Designing a minibinder against a C-type lectin domain-containing protein from Acrobeloides nanus

Target sequence: MAVPPPCGGGTGFVQSNVTQNKFYCVPDMHANYFDASVECVSKTVTNFMGSLVSIDNVFENGDITALLRTLSNTPLQFFIGLHYEGAKRGWEWTNGDKQNYTNWSAGYPVQDNEANCVTLIKTTGTWTNTYCDDNNVLTFVCEMIYTGS

Starting binder sequence: MTNWRRIFRRLADALEKRFRDSNRSVDFDFGGEDFDFDPEDFDDFLEEEFDYILDNIEEDPSKETIRYYFYFIQALFRALAQR

Predicted starting complex, target first:
């Protein structure tokens, strides 16, 4: 299997121990949710499709959390690719993944009309909803999905 | 839909910047169609296409529709990264 190009600082892309065609990285930067989304998507190259991370099950969640715990000098909260689109649509993954797995921290998601973006907390592996815009500039997790043969 | 519109606006802005920086025609294949744009035509294409994409996602929020257009956007980034 080919390996993705360098992540552009941070961890470099690390292959998932759970999902063979997924690779994760944490770029060495902070951004609001929308700029983080663009950063991850713009890493797309031949055979590797970039996005903010989608998390399909407890095993992927644990795999990502373990990766994040190896990082020193980072904040605890990392944007992941889940966002809220209102009561009719609910929570949606930026890459169109429709898996229904969630791992909310106790008491989350909170009822707040502006807390429409999601972070994973590296110490617990659980998720919180928070603000998407420049009031909330955080680290984030990109994935690349290998699409070659 | 407000978050999708903000995401796609930022993606379009990033594509426009990369295209201007390259100052080349763009060609790529997607969905069985060939696309070929001179530098001046690409900005208009992006503006029209992203409005069309957002309208389609709003009308049909299915996983398949979102993934289709996500792959289309990625094909654009791939074309600009390699050329």
């Amino acid at each position: 299997m080919a390996v993705p190009p360098p992540c552009g600082g941070g961890t470099g892309f690390v292959q998932s121990n759970v999902t063979q065609n997924k690779f994760y990285c944490v770029p060495d930067m902070h951004a609001n949710y929308f700029d983080a989304s663009v950063e991850c998507v713009s890493k797309t190259v031949t055979n590797f499709m970039g996005s903010l991370v989608s998390i399909d099950n407890v095993f992927e969640n644990g795999d990502i959390t373990a990766l994040l715990r190896t990082l020193s000098n980072t904040p605890l909260q990392f944007f992941i690719g889940l966002h809220y689109e209102g009561a009719k649509r609910g929570w949606e993954w930026t890459n169109g993944d429709k898996q229904n797995y969630t791992n909310w921290s106790a008491g989350y998601p909170v009822q707040d009309n502006e807390a429409n973006c999601v972070t994973l907390i590296k110490t617990t592996g659980t998720w919180t909803n928070t603000y998407c815009d420049d009031n909330n500039v955080l680290t984030f997790v990109c994935e690349m999905i290998y699409t070659g043969s | 839909m407000t978050n999708w519109r903000r995401i796609f606006r930022r993606l379009a802005d990033a594509l426009e910047k990369r295209f201007r920086d390259s100052n080349r025609s763009v060609d790529f294949d997607f969905g069985g169609e060939d696309f070929d744009f001179d530098p001046e035509d690409f900005d208009d294409f992006l503006e029209e296409e992203f409005d069309y994409i957002l309208d389609n996602i709003e009308e049909d929020p299915s996983k398949e529709t979102i993934r289709y257009y996500f792959y289309f956007i990625q094909a654009l980034f791939r074309a600009l990264a390699q050329r």

All structures and binding effects described here were predicted by computation, and none was measured in a laboratory.

Mutant 1. Arg6→Trp + Leu11→Tyr changed the binder's first helix, where Arg6 lay against the target's Phe34 and Leu11 against its Val38 and Val41. Predicted affinity fell sharply relative to the starting design, which served as the first reference. The model could no longer place the binder reliably. Two bulky rings may have been too much for this helix face, though neither swap could be blamed individually.

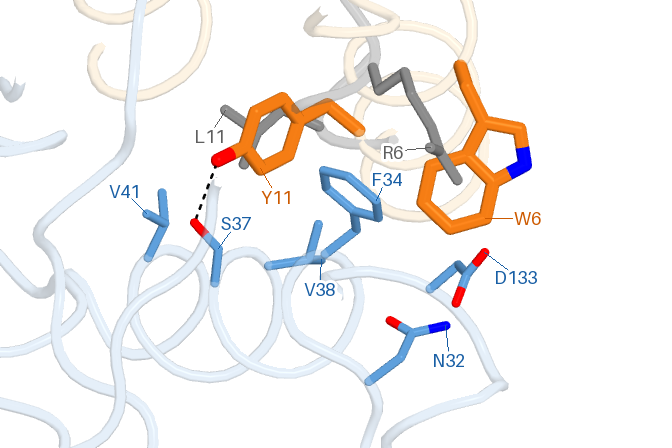
Arg6→Trp and Leu11→Tyr near target Phe34, Val38 and Val41, with old side chains in gray, new ones in orange and target residues in blue. Throughout, dashed lines are the polar contacts of just the one model drawn; the text goes by what most predictions agree on, which may be fewer bonds.

Mutant 2. In Pro61→Glu + Phe70→Ser, the binder's loop proline had only grazed the target's Arg89, while Phe70, in the third helix, had rested on target Val41, Ser51 and Asn95. The pair was computed to be strongly unfavorable, and no dependable binding mode emerged. Serine cannot fill the space of a phenyl ring, which made lost packing a plausible cause, but removing the proline may also have loosened the loop.

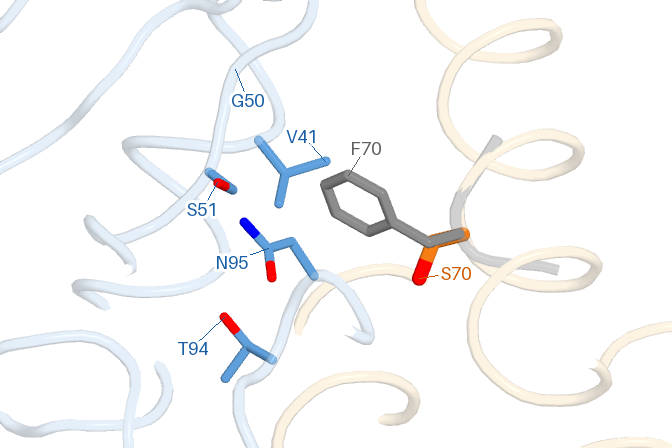
Phe70→Ser, superimposed on the earlier design's pose, with target Val41, Ser51 and Asn95.

Mutant 3. Glu58→Gln removed a charge from the binder's second helix, at a residue with no lasting contact with the target. By the model, this mutant was far less likely to bind, and its position on the target became uncertain. The contacts did not explain this; the starting pose may simply have been easy to upset.

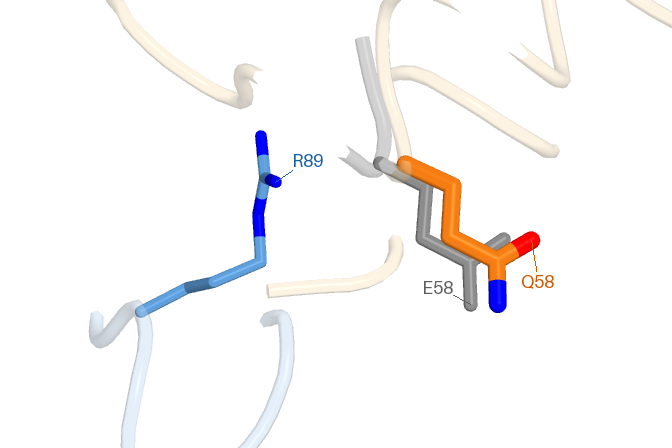
Glu58→Gln, overlaid on the earlier design's pose, with target Arg89.

Mutant 4. Lys63→Glu + Arg67→Lys altered the binder's third helix. Lys63 had no regular partner on the target, and Arg67 leaned on target Gly96. The modelled interaction got much weaker, leaving no trustworthy pose to inspect. The contacts offered no clear cause, and the two swaps could not be separated. The starting design remained the reference.

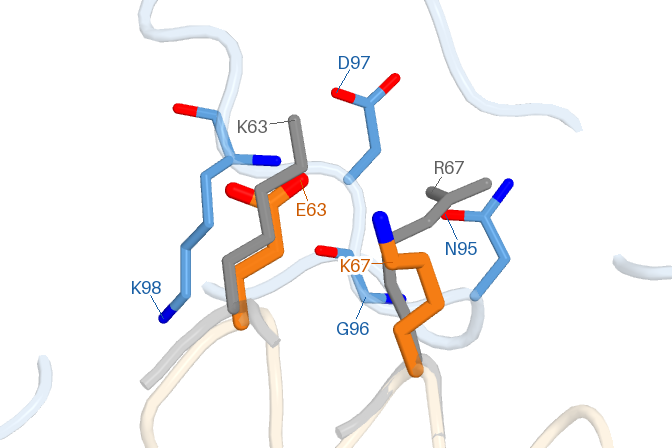
Lys63→Glu and Arg67→Lys, placed on the earlier design's pose, beside target Asn95, Gly96, Asp97 and Lys98.

Mutant 5. Tyr71→Asn replaced a ring in the binder's third helix that had lain against the target's Met49. Predicted affinity rose, and this mutant became the reference. Asn71 only brushed Met49, while binder Ile7 gained contact with target Thr94. Since the swap gave up direct contact, the smaller side chain may have helped by letting the helices settle better against the target.

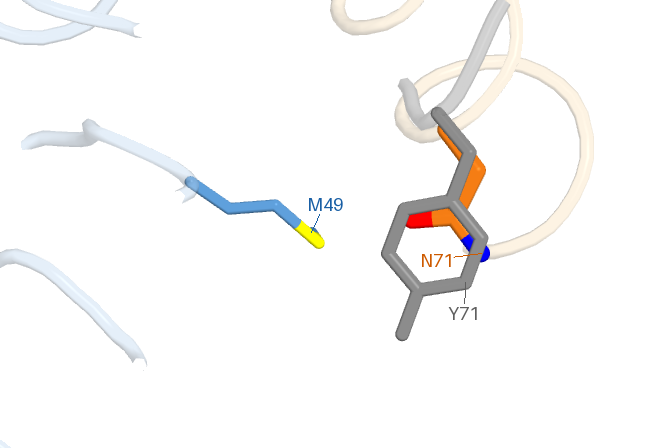
Tyr71→Asn beside target Met49.

Mutant 6. Gln74→Tyr changed a well-connected residue of the third helix. The glutamine had touched target Thr44 and Met49 and hydrogen-bonded to Thr44 and the backbone of Gly50. The swap was expected to hurt and was not kept. Tyr74 instead hydrogen-bonded to target Ser37 and met Val41. Binder Ile7 lost target Tyr33 and Thr94, and binder Arg18 lost target Ser42. The rigid ring probably could not reproduce the amide's bonds and shifted the binder as it found room.

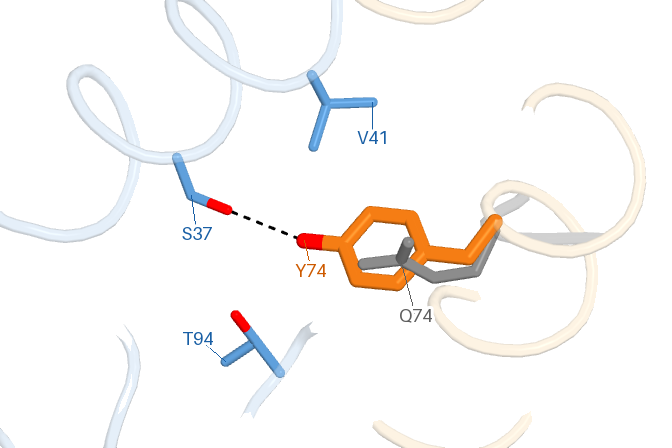
Gln74→Tyr, with the old binder superimposed on the new pose, near target Ser37, Val41 and Thr94.

Mutant 7. Arg78→Ala shortened a side chain late in the third helix that had stretched across target Val45 and Thr46. The modelled interaction got stronger, so the new reference carried Ala78 along with Asn71. The alanine kept contact with Val45. A methyl group apparently sufficed here, and it may have spared the cost of confining a long, charged side chain against an uncharged loop.

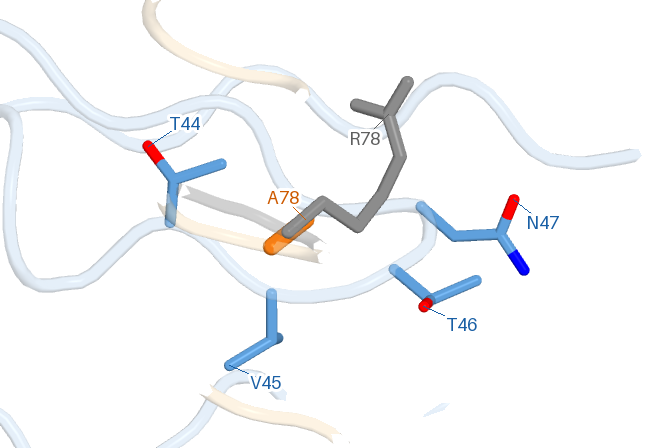
Arg78→Ala beside target Thr44, Val45, Thr46 and Asn47.

Mutant 8. Gln82→Asn trimmed a residue in the binder's tail that hydrogen-bonded to target Thr46. Predicted affinity was essentially unchanged, and the reference stayed. Asn82 made the same bond, suggesting that either amide could reach. Elsewhere, binder Ile7 lost target Thr94 and binder Arg67 lost a salt bridge to target Asp97, at no evident net cost.

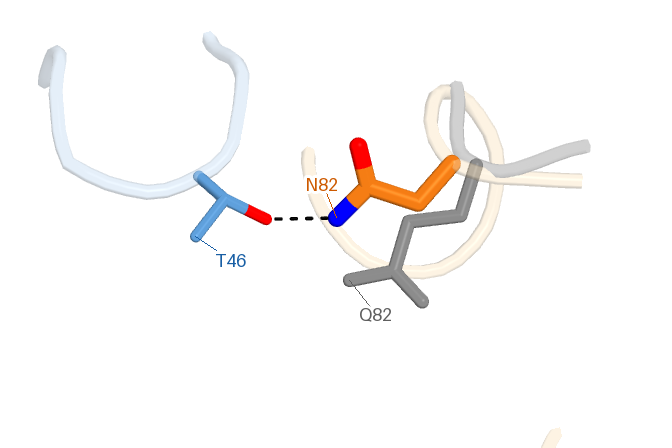
Gln82→Asn with target Thr46.

Mutant 9. Asn3→Val + Lys63→Glu touched the first and third helices. Asn3 had contacted target His83 and hydrogen-bonded to the backbone of Tyr84. In the current reference, Lys63 formed a salt bridge with target Glu92 and lay against Lys98. The combination was computed to be favorable, and both swaps were carried forward. Val3 nestled against target Tyr33, Phe34 and His83, and its backbone hydrogen-bonded to Glu85. Glu63 paired with target Lys98 but sat near the like-charged Glu92. New bonds also joined binder Trp4 to target His83, binder Arg6 to target Asp133, and the backbone of binder Pro61 to target Arg89. The backbones of binder Met1 and Thr2 let go of target Glu85, and binder Ile7 lost target Thr94. A nonpolar valine plausibly suited the aromatic patch, but neither swap was tested alone. Lys63→Glu had also appeared in mutant 4, so its effect may have depended on the surrounding sequence.

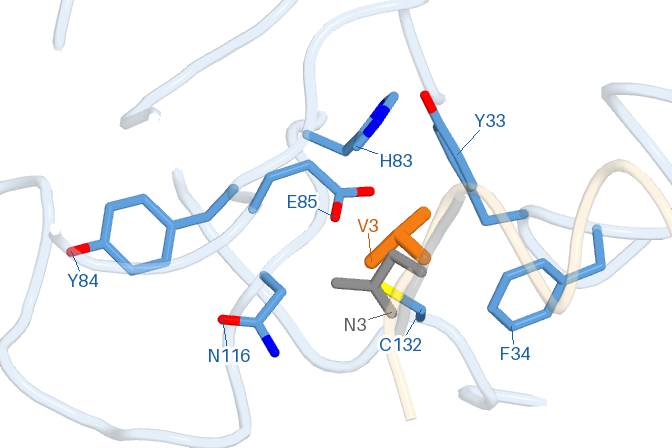
Asn3→Val among target Tyr33, Phe34, His83, Tyr84 and Glu85.

Mutant 10. Arg6→Lys kept the positive charge of a first-helix residue that lay on target Phe34 and formed a salt bridge with Asp133. By the model, binding was about as likely as before, and Arg6 was retained. Lys6 still met Phe34 but made no salt bridge, and binder Ile7 lost target Tyr33. The bridge therefore seemed to add little, as is common for charge pairs exposed to water.

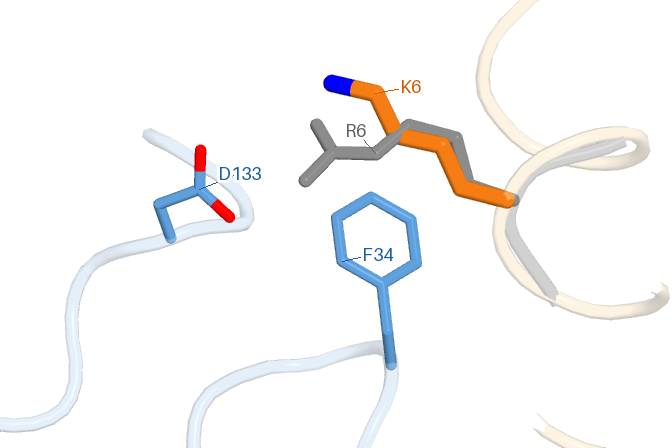
Arg6→Lys with target Phe34 and Asp133.

Mutant 11. Ala14→Lys lengthened a first-helix residue that had been just within reach of target Val38. The swap was computed to be neutral and was set aside. Lys14 lay along target Val38 and Ser42, but binder Ile7 lost target Tyr33 and binder Ala78 lost target Thr44. The gains and losses may have cancelled.

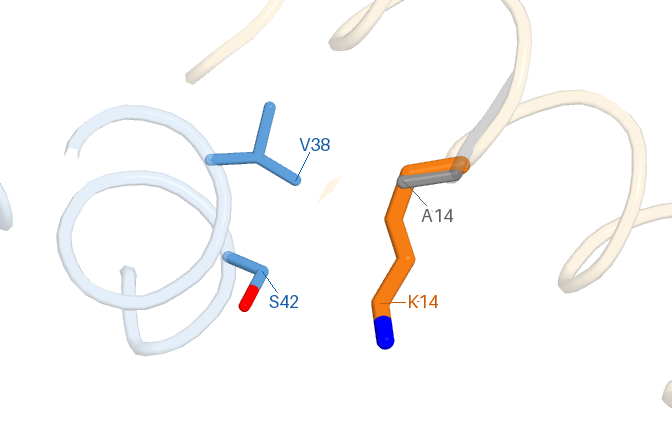
Ala14→Lys near target Val38 and Ser42.

Mutant 12. Glu48→Asn neutralized a second-helix residue that had no persistent contact with the target. The modelled interaction held steady, as did the reference. Asn48 made no lasting contact either, so the position probably mattered little to the interface.

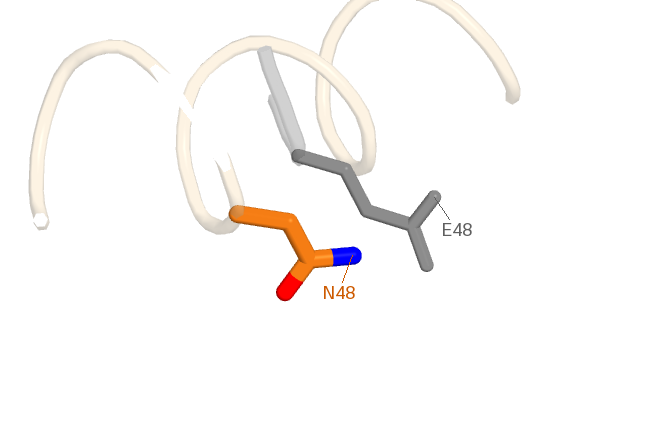
Glu48→Asn, with no target residue near enough to be drawn.

Mutant 13. Arg67→Thr replaced a third-helix side chain that hydrogen-bonded to the backbone of target Thr94 and ran along Asn95 and Gly96. This was expected neither to help nor to hurt, and Arg67 stayed. Thr67 merely skimmed Gly96, while binder Phe70 picked up contact with target Asn95. The arginine appeared dispensable in this background, perhaps because the neighboring ring compensated.

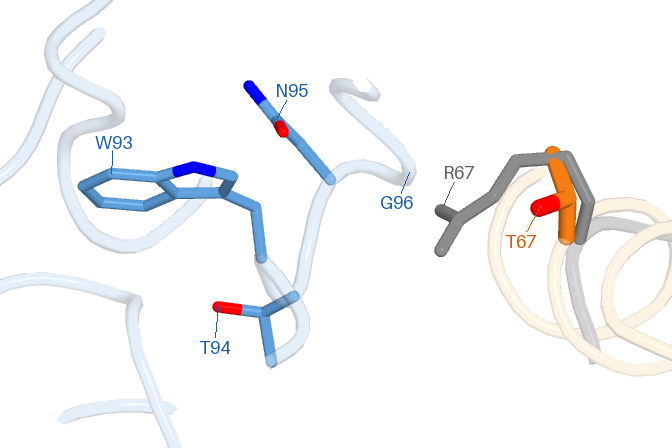
Arg67→Thr beside target Thr94, Asn95 and Gly96.

Mutant 14. Leu11→Met exchanged one hydrophobic side chain for another where the first helix met target Val38 and Val41. Predicted affinity stayed level, and the reference kept its leucine. Met11 covered both valines and also reached target Ser37. A flexible nonpolar chain of similar size apparently did the same job.

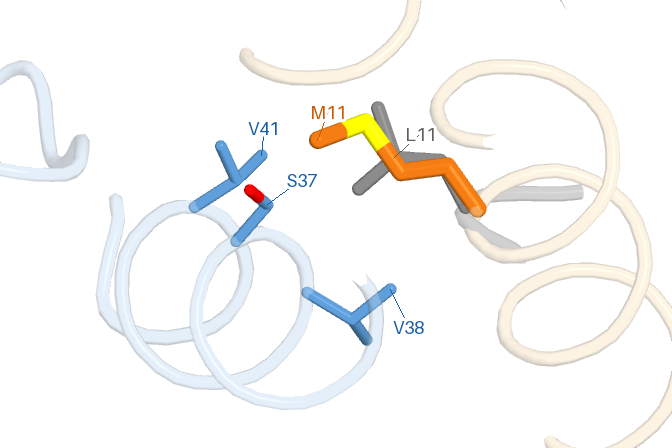
Leu11→Met against target Ser37, Val38 and Val41.

Mutant 15. Thr2→Tyr + Ala78→Leu enlarged two binder residues. Thr2, near the amino terminus, had lightly touched target Glu85, and Ala78 sat against target Thr44 and Val45. The model made this mutant less likely to bind, and it was dropped. Tyr2 remained marginal to Glu85, Leu78 kept only Val45, and binder Gln74 also lost target Thr44. Leucine may have propped the helix away from this loop, though a contribution from Tyr2 could not be excluded.

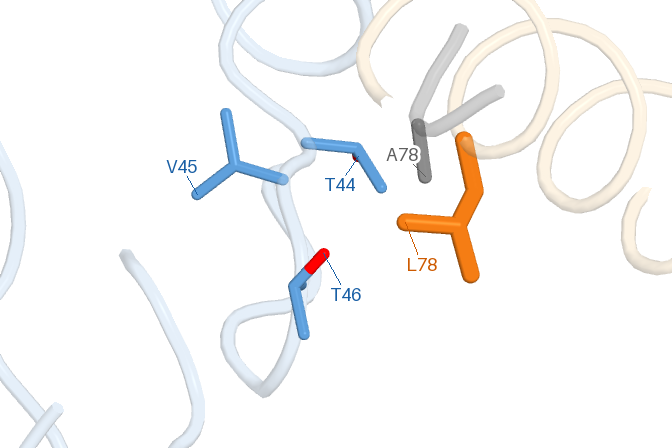
Ala78→Leu beside target Thr44, Val45 and Thr46.

Mutant 16. Ala78→Ser added a hydroxyl to the binder's methyl group next to target Thr44 and Val45. The modelled interaction was neither stronger nor weaker, so Ala78 remained. Serine preserved both contacts and hydrogen-bonded to the backbone of target Thr46. That bond may only have repaid the cost of stripping water from the hydroxyl. Size seemed to matter more than polarity here.

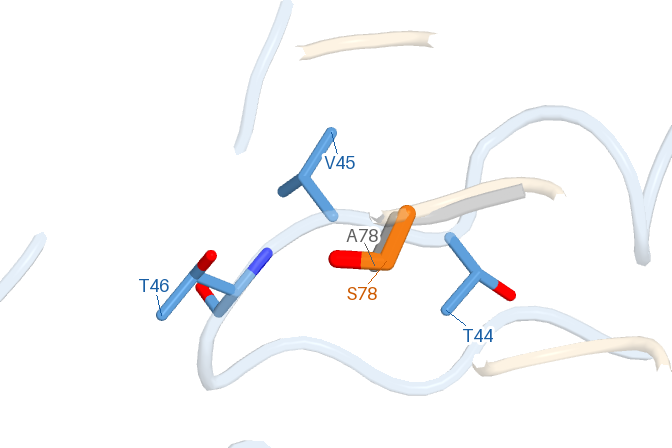
Ala78→Ser with target Thr44, Val45 and Thr46.

Mutant 17. Arg10→Met removed a charge from the first helix. Arg10 lay against target Phe34, although its starting salt bridge to Asp35 was absent in the reference. Predicted affinity did not move appreciably, and the swap was not adopted. Met10 kept the Phe34 contact, and binder Arg67 gained a hydrogen bond to the backbone of target Asn95. The useful part of Arg10 was probably its nonpolar stem, which methionine could mimic.

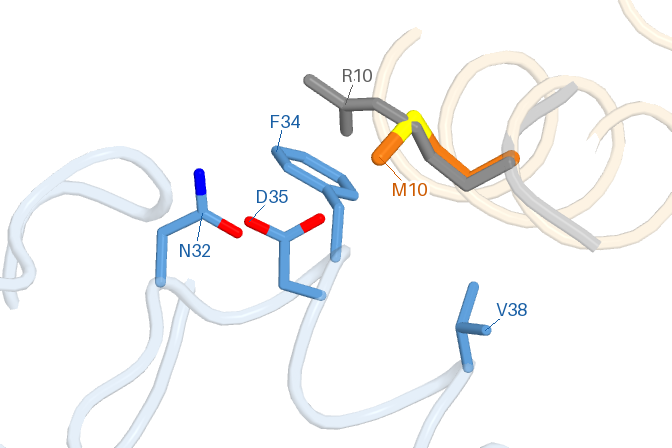
Arg10→Met near target Phe34, Asp35 and Val38.

The best design overall was mutant 9, carrying Asn3→Val + Lys63→Glu + Tyr71→Asn + Arg78→Ala. Its predicted affinity was far above that of the starting design, and its interface was modelled with confidence.

Final binder sequence: MTVWRRIFRRLADALEKRFRDSNRSVDFDFGGEDFDFDPEDFDDFLEEEFDYILDNIEEDPSEETIRYYFNFIQALFAALAQR

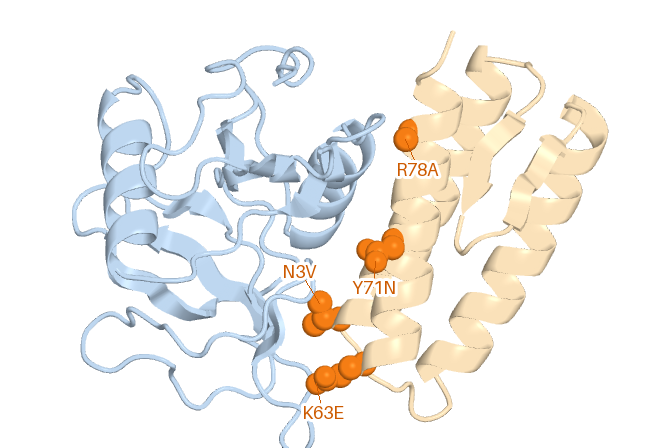
The final complex, with the target in pale blue, the binder in pale orange and side chains that differ from the start as orange spheres.

For this target, the predictions favored a binder that covered a largely nonpolar surface with its first and third helices. In the first, Val3 and Ile7 met the target's Tyr33 and Phe34, while Trp4 lay against target His83, Glu85 and Thr94 and hydrogen-bonded to His83, Glu85 and Glu92. Binder position 11 took leucine or methionine over the target's Val38 and Val41. Positions 6 and 10 were served by long, flexible side chains against target Phe34, with little apparent need for salt bridges.

In the third helix, the binder's aromatic Phe70 and Phe77 both contacted target Val41, and Gln74 supplied an amide to the backbone of target Gly50. The predictions preferred asparagine to tyrosine at binder position 71, alanine or serine at 78, and accepted either amide at 82. Binder positions 14, 48 and 67 tolerated the swaps made in the improved design.

The clearest things to avoid, by the model, were tyrosine at binder position 74 and bulky original residues at 71 and 78. Loss of Glu58 was also costly in the starting design, for unclear reasons. Large rings at 6 and 11, serine at 70 and leucine at 78 were suspect, though each was seen only alongside another swap. Overall, the predictions favored close-fitting nonpolar contacts and small side chains beside the target's Thr44 to Thr46 loop over extra bulk or additional polar bonds.